Target, a bacterial SpoIIAA-like protein: MTTPTKSGFDILPGYDGAVIAISAKGHITADDYEKTLTPLVEERIASFGKIRFLYILGPEFQSFSAGAAFDDARLGLSHLGDFERIAVVTDIDWISWGMRLFAPLIPAPVRVLPVDAIEDAKAWISAD

Starting binder: LSREERIRRVYARFGPIVYFVEMALEQAVENSPENSDEEEEEAEEAFEDFIDLMEEILERLEQ

Predicted starting complex, target first:
Amino acid sequence: MTTPTKSGFDILPGYDGAVIAISAKGHITADDYEKTLTPLVEERIASFGKIRFLYILGPEFQSFSAGAAFDDARLGLSHLGDFERIAVVTDIDWISWGMRLFAPLIPAPVRVLPVDAIEDAKAWISAD
Amino acid sequence: LSREERIRRVYARFGPIVYFVEMALEQAVENSPENSDEEEEEAEEAFEDFIDLMEEILERLEQ
Repeated sequence: MTTPTKSGFDILPGYDGAVIAISAKGHITADDYEKTLTPLVEERIASFGKIRFLYILGPEFQSFSAGAAFDDARLGLSHLGDFERIAVVTDIDWISWGMRLFAPLIPAPVRVLPVDAIEDAKAWISAD
Repeated sequence: LSREERIRRVYARFGPIVYFVEMALEQAVENSPENSDEEEEEAEEAFEDFIDLMEEILERLEQ
């Protein structure tokens, strides 16, 4: 049983500057995107050109607000040429299905993996 | 373009995606804390913005 944690994004340590790995916890809001995720992604794109993005929606994730859902879509679709690889880790079927619907729009490799394959996702996002 | 026509164009190409987004926004409203009317208004605005975004994507794909 996980201890309840504060809502928001945790930025995972141990990744290169062009690789962003984050975990979403609790109820994710538009503020979480606008104050944390979007600035981080845009800063890394400005610094590195193309980035690799690992997004983990594990057992501590609960929900998105409506604003967060749109900000997530806007971030990905507004930067289509700026991603080199995208990995989404989730056991939530509707999210997995949604990512498969969006993946053809993204001109970079997109993988959606279950939570028990998180180490495969981490290896893939970091590989040459 | 009228709102109805814009929505029809997006549905014609991206129906499963639009259905997914509607479900996600409904979940956001159901899971909202105490201000469901405000969350419902936010969801309606997000849907309109999403339609605008998908129209932009559609135009890129048609080029």

Every structure and every effect on binding described here is a computed prediction rather than a measurement.

## Variant 1: position 36

When lysine is introduced in place of the binder's Ser36, predicted binding holds steady. The mutation adds a positive charge to a loop, but the binder cannot be placed reliably on the target with either residue. The starting design remains the baseline.

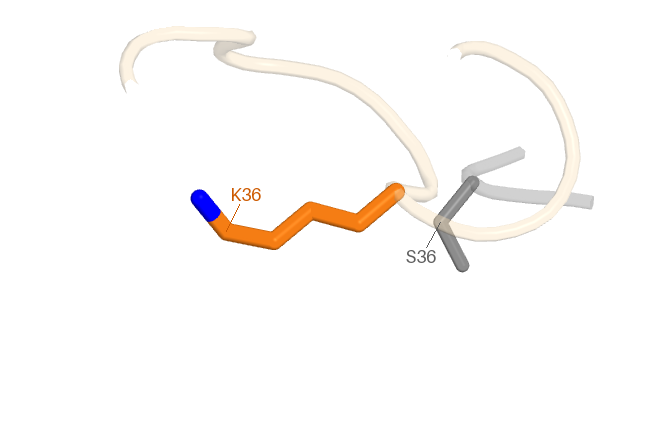
Lysine (orange) in place of Ser36 (gray), with no target residue near enough to be drawn in the blue used for the target. In every panel, a dashed line is a polar contact in that particular model; only those that persist from model to model count as bonds in the text.

## Variant 2: position 24

For phenylalanine in place of Ala24, the computed call is flat. This puts a large aromatic ring on the binder's first helix, yet there is still no dependable binding arrangement and so no contact to interpret. The mutation is dropped.

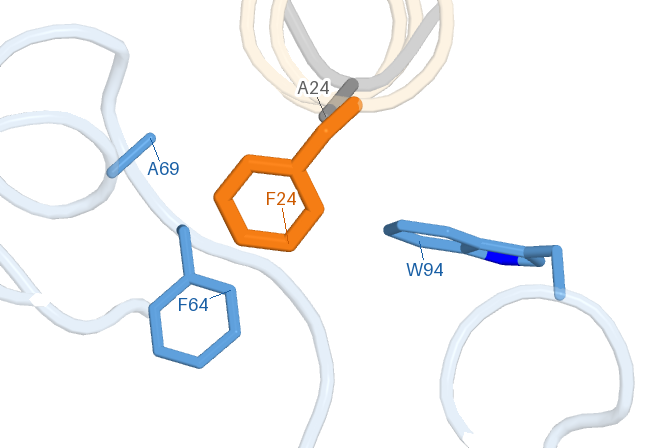
Phenylalanine in place of Ala24, with target Phe64, Ala69 and Trp94.

## Variant 3: position 42

Aspartate in place of Glu42 is predicted to be equivalent to the baseline. The side chain, on the binder's second helix, keeps its charge and loses one carbon. With both versions lacking a settled position on the target, the tie says little about this site, and glutamate stays.

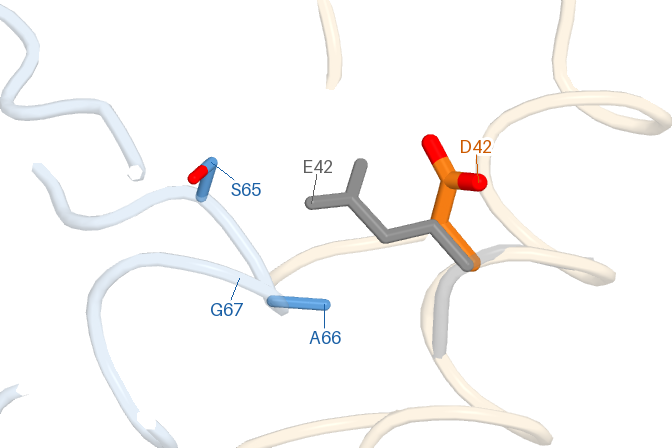
Aspartate in place of Glu42, with target Ser65, Ala66 and Gly67.

## Variant 4: position 23

With phenylalanine in place of Met23, predicted affinity is improved. The binder now takes up a defined position, and Phe23, on its first helix, rests against target Trp94. A rigid aromatic ring plausibly offers the broad indole of tryptophan a better partner than flexible methionine does. This variant becomes the baseline.

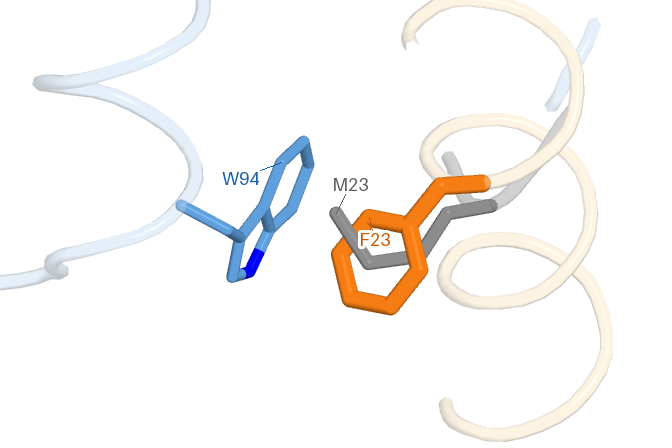
Phenylalanine in place of Met23, with target Trp94.

## Variant 5: position 20

When arginine is modeled in place of Phe20, the complex is strongly destabilized. In the baseline, this first-helix ring lies against target Trp94, Gly98, Leu101 and Phe102, a nonpolar helical surface where the glycine leaves room for a bulky neighbor. With arginine, the binder no longer docks reliably. Losing the ring and forcing a charge onto that surface are the likely causes. Phe20 is retained.

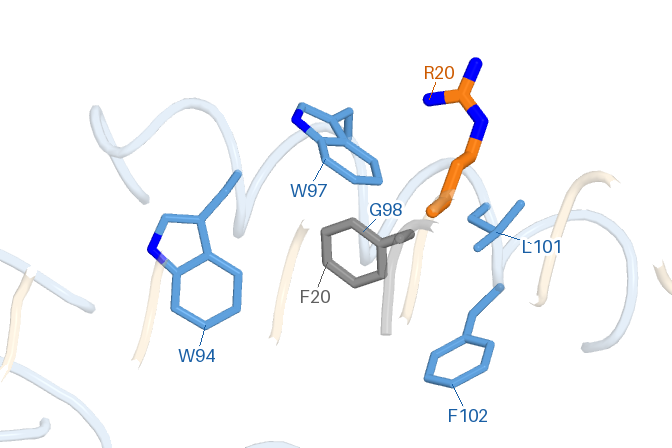
Arginine in place of Phe20, with target Trp94, Trp97, Gly98, Leu101 and Phe102.

## Variant 6: position 17

When glutamine replaces Ile17 in the baseline, predicted binding improves. From the first helix, isoleucine touches target Leu101, Phe102 and Leu105. Glutamine keeps the Leu101 and Phe102 contacts, gives up Leu105, and adds a hydrogen bond to the backbone of Leu101.

Nearby, binder Phe14 takes over contact with Leu105 and binder Val21 reaches Phe102, although binder Phe50 loses target Phe70. The gain may come from combining a directional bond with repacking around it. Gln17 is carried forward.

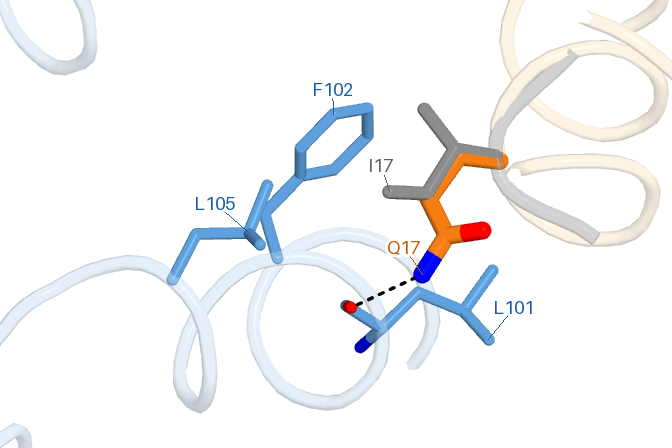
Glutamine in place of Ile17, with target Leu101, Phe102 and Leu105.

## Variant 7: positions 24, 28 and 33

For leucine in place of Ala24, glutamate in place of Ala28 and tyrosine in place of Pro33, the computed call is sharply down. In the baseline, the first-helix alanines sit against the target, Ala24 at Trp94 and Ala28 at Ser65 and Ala66, while Pro33, in a binder loop, meets target His27. The variant has no reliable docking position.

Larger side chains may crowd the close approach that alanine allows, and removing proline may loosen the loop. The mutations arrive together, so none can be singled out, and all are discarded.

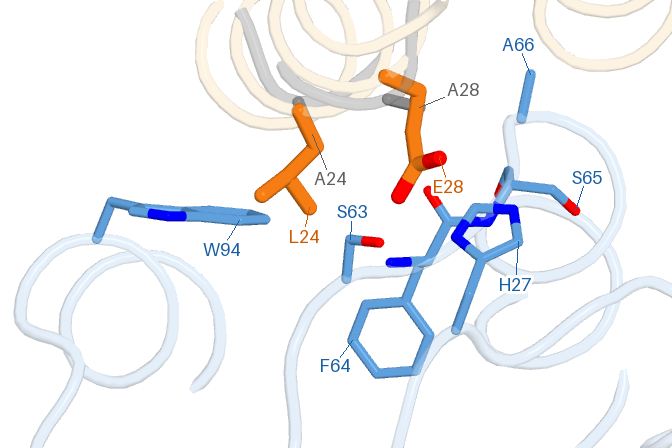
Glutamate in place of Ala28 and leucine in place of Ala24, laid onto the earlier design's pose, with target His27, Ser63, Phe64, Ser65, Ala66 and Trp94.

## Variant 8: position 21

Phenylalanine in place of Val21 is predicted to bind much more strongly than the baseline. Valine, on the first helix, touches target Phe102. The larger ring instead lies against Ala69 and Phe70 on another target helix.

The binder's second helix also gains contacts: Glu42 hydrogen-bonds to target Ser65, Phe50 meets target Ala73, and Met54 meets target Leu77. The ring seems to fill nonpolar space beyond valine's reach and help seat both helices. This variant is the new baseline.

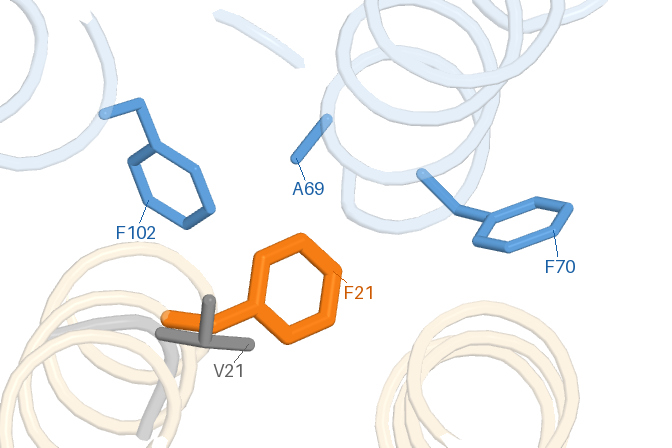
Phenylalanine in place of Val21, with target Ala69, Phe70 and Phe102.

## Variant 9: position 45

With arginine in place of Glu45, predicted affinity is unaltered. Neither residue makes lasting contact with the target from this spot on the second helix, which probably explains why reversing the charge matters so little. The baseline keeps glutamate.

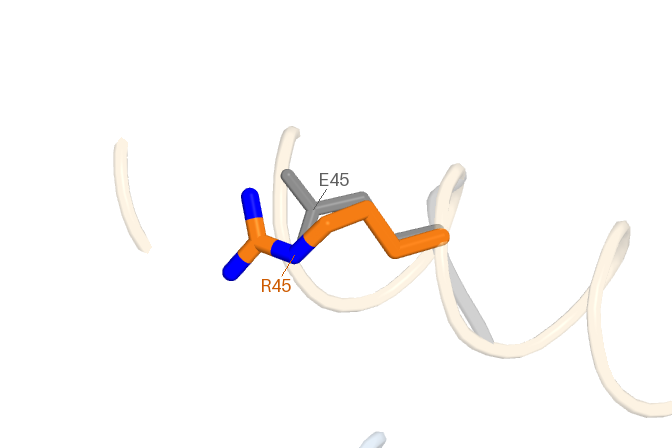
Arginine in place of Glu45, with no target residue close enough to show.

## Variant 10: position 53

When isoleucine is modeled in place of Leu53, the complex is destabilized. Leucine, on the second helix, nestles against target Phe70, Ala73, Arg74 and Leu77. Isoleucine loses Ala73, and neighboring binder Met54 loses its contact with Leu77.

These side chains are equal in size, but isoleucine branches closer to the backbone, so shape rather than hydrophobicity is the likely issue. Leu53 stays.

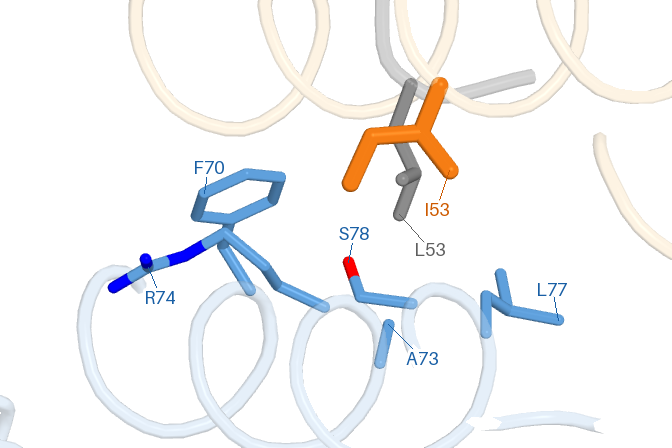
Isoleucine in place of Leu53, with target Phe70, Ala73, Arg74, Leu77 and Ser78.

## Variant 11: positions 1, 6 and 57

When the baseline receives methionine in place of Leu1, lysine in place of Arg6 and valine in place of Ile57, predicted binding improves. Position 1, at the binder's terminus, and position 6, on its first helix, have no persistent target contact before or after. On the second helix, Ile57 rests against target Leu77, which the shorter valine only grazes.

The contacts do not explain the gain, and no single mutation can be credited. All three are carried forward.

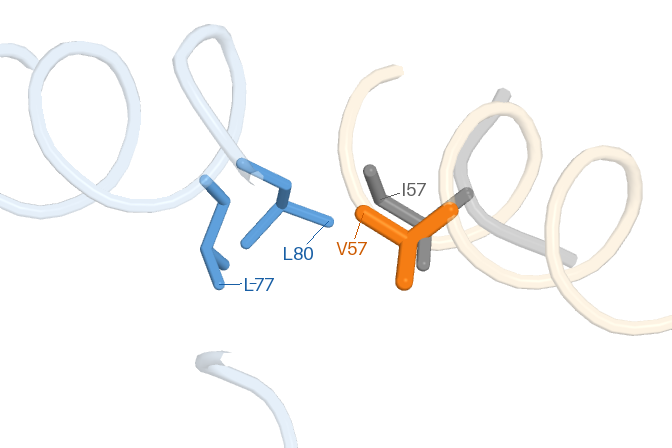
Valine in place of Ile57, with target Leu77 and Leu80.

## Variant 12: positions 11, 27 and 59

For glutamate in place of Tyr11, histidine in place of Gln27 and arginine in place of Glu59, the computed call is flat. Position 11 on the first helix and position 59 on the second stay clear of the target. His27, on the binder's first helix, leans on target Trp94 as glutamine does. Binder Glu39 picks up a contact with target Ser65, without evident benefit. The baseline is unchanged.

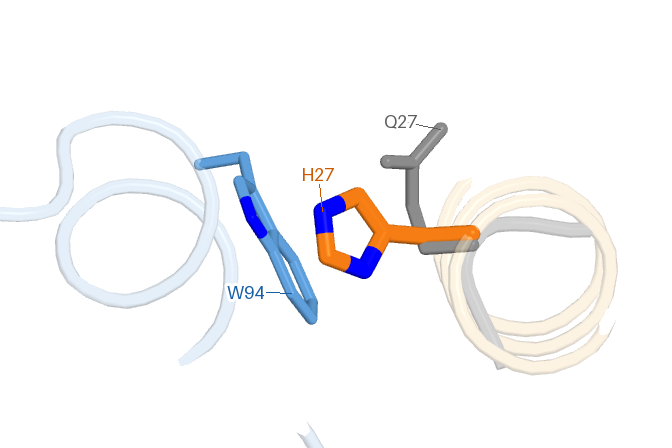
Histidine in place of binder Gln27, with target Trp94.

## Variant 13: position 22

Lysine in place of Glu22 is predicted to match the baseline. Although it falls between the binder's contacting rings Phe21 and Phe23, this residue does not engage the target with either charge. Successive side chains in a helix point in different directions, so close neighbors can have very different roles. The mutation is not kept.

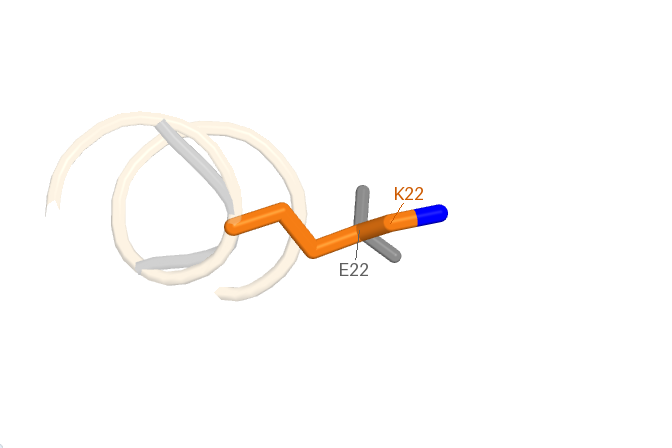
Lysine in place of Glu22, with no target residue within drawing range.

## Variant 14: position 44

With aspartate in place of Glu44, predicted affinity is unchanged. The mutation shortens an acidic side chain on the second helix that has no stable target partner at either length, so the interface presumably has little to gain or lose. Glu44 remains.

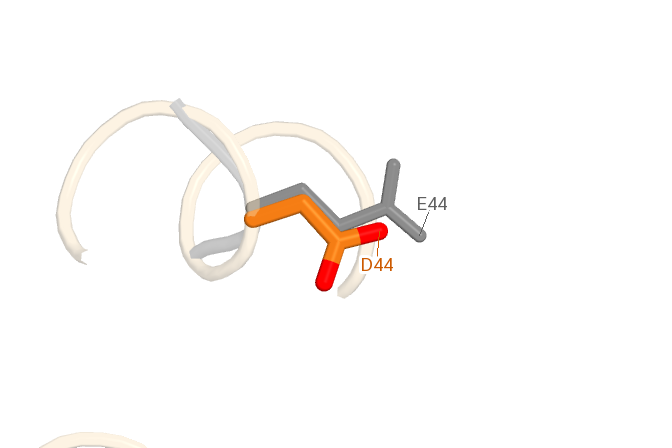
Aspartate in place of Glu44, with no target residue near enough to appear.

## Variant 15: positions 19, 27 and 30

When glutamate in place of Tyr19, histidine in place of Gln27 and alanine in place of Glu30 are modeled together, the complex is essentially unaffected. All lie on the binder's first helix, but only position 27 holds a contact, again with target Trp94. As in variant 12, histidine appears to be an adequate substitute there, perhaps because both it and glutamine end in a flat polar group. None of the mutations is adopted.

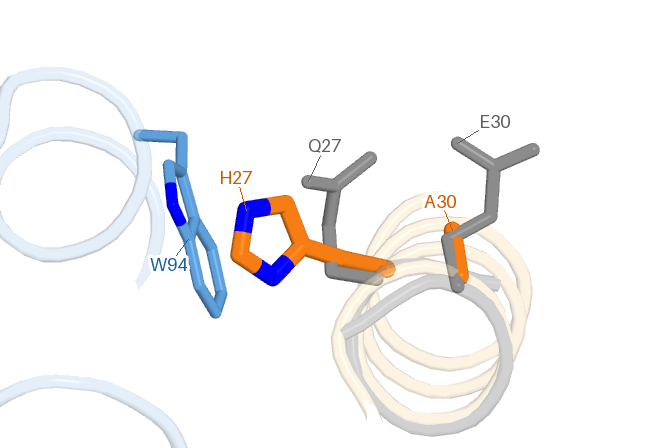
Histidine in place of binder Gln27 and alanine in place of Glu30, with target Trp94.

## Variant 16: position 19

When glutamate alone replaces Tyr19, predicted binding holds steady. This isolates one mutation from the previous variant, and again neither side chain keeps up a target contact. An aromatic ring on the first helix seems to contribute little unless it reaches the target. The baseline stands.

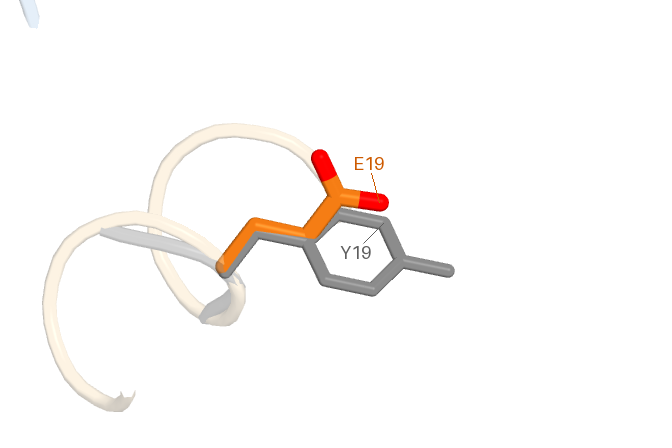
Glutamate in place of Tyr19, with no target residue close enough to draw.

## Variant 17: position 45

For arginine in place of Glu45, now on the current baseline, the computed call is flat. As in variant 9, this second-helix position forms no sustained interaction with the target, whichever charge it carries. Glutamate is retained.

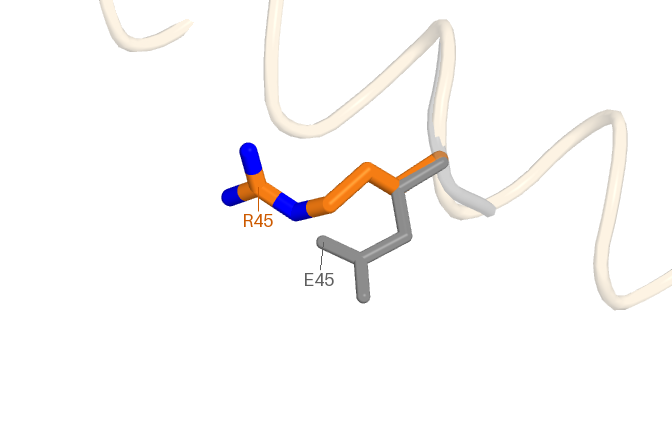
Arginine in place of Glu45, with no target residue near enough to include.

## Variant 18: positions 17, 23 and 46

Tyrosine in place of Gln17, asparagine in place of Phe23 and asparagine in place of Ala46 together give far weaker predicted binding than the baseline. On the first helix, Tyr17 preserves glutamine's contacts, including the hydrogen bond to the target Leu101 backbone, and adds Leu105. Asn23 only brushes target Trp94, where phenylalanine rests firmly. On the second helix, Asn46 keeps alanine's contact with target Ala66, hydrogen-bonds to its backbone and reaches target Phe70.

Elsewhere, binder Phe50 regains Phe70, but binder Phe14, Glu42 and Met54 lose, respectively, the Leu105 contact, the Ser65 hydrogen bond and the Phe102 contact. Given variant 4, removing the Phe23 ring is a plausible cause, though these mutations are not separated here. New contacts evidently need not mean a better fit, and the variant is set aside.

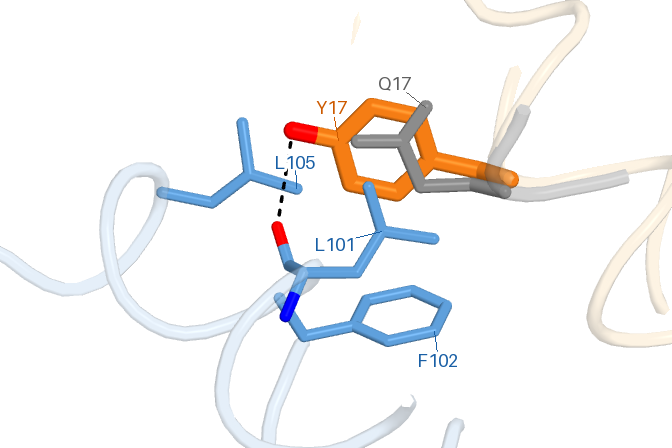
Tyrosine in place of Gln17, with target Leu101, Phe102 and Leu105.

## The final design

The best design overall is variant 11: MSREEKIRRVYARFGPQVYFFEFALEQAVENSPENSDEEEEEAEEAFEDFIDLMEEVLERLEQ

It differs from the start at Met1, Lys6, Gln17, Phe21, Phe23 and Val57. Its predicted binding is far better, and its interface is modeled with confidence.

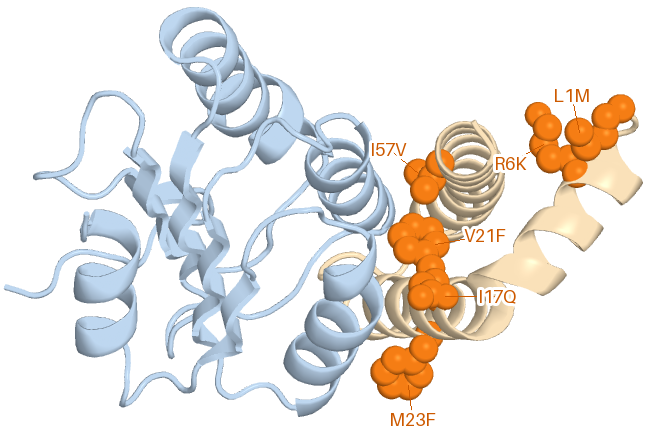
The whole final complex, with the target in pale blue, the binder in pale orange and side chains that differ from the start as orange spheres.

## What the target wants

The predictions favor a binder that covers two largely nonpolar helical stretches of the target. The first, from Trp94 to Leu105, suits aromatic rings: binder Phe20 over Gly98 and its neighbors, and Phe23 against Trp94. Binder Phe14 and Pro16 extend the coverage to Leu105 and Leu101. At binder position 17, glutamine is favored over isoleucine, combining packing with a hydrogen bond to the target backbone.

The second stretch, from target Ala66 to Leu77, favors phenylalanine at binder position 21, against Ala69 and Phe70, and leucine at position 53. Binder Phe50 and Met54 bridge the two stretches by also touching Phe102. Binder Leu25 and Ala46 rest on target Ala66, and Asp49 on Phe70, while Glu42 hydrogen-bonds to target Ser65 and the Gly67 backbone. These supporting contacts come from the model and are not individually shown to be essential.

The predictions argue against arginine at binder position 20 and isoleucine at 53. Less certainly, since the evidence comes from combined mutations, they favor keeping the ring at 23, small residues at 24 and 28, and proline at 33. Charge changes at noncontacting binder positions 19, 22 and 45 are tolerated but bring no predicted gain.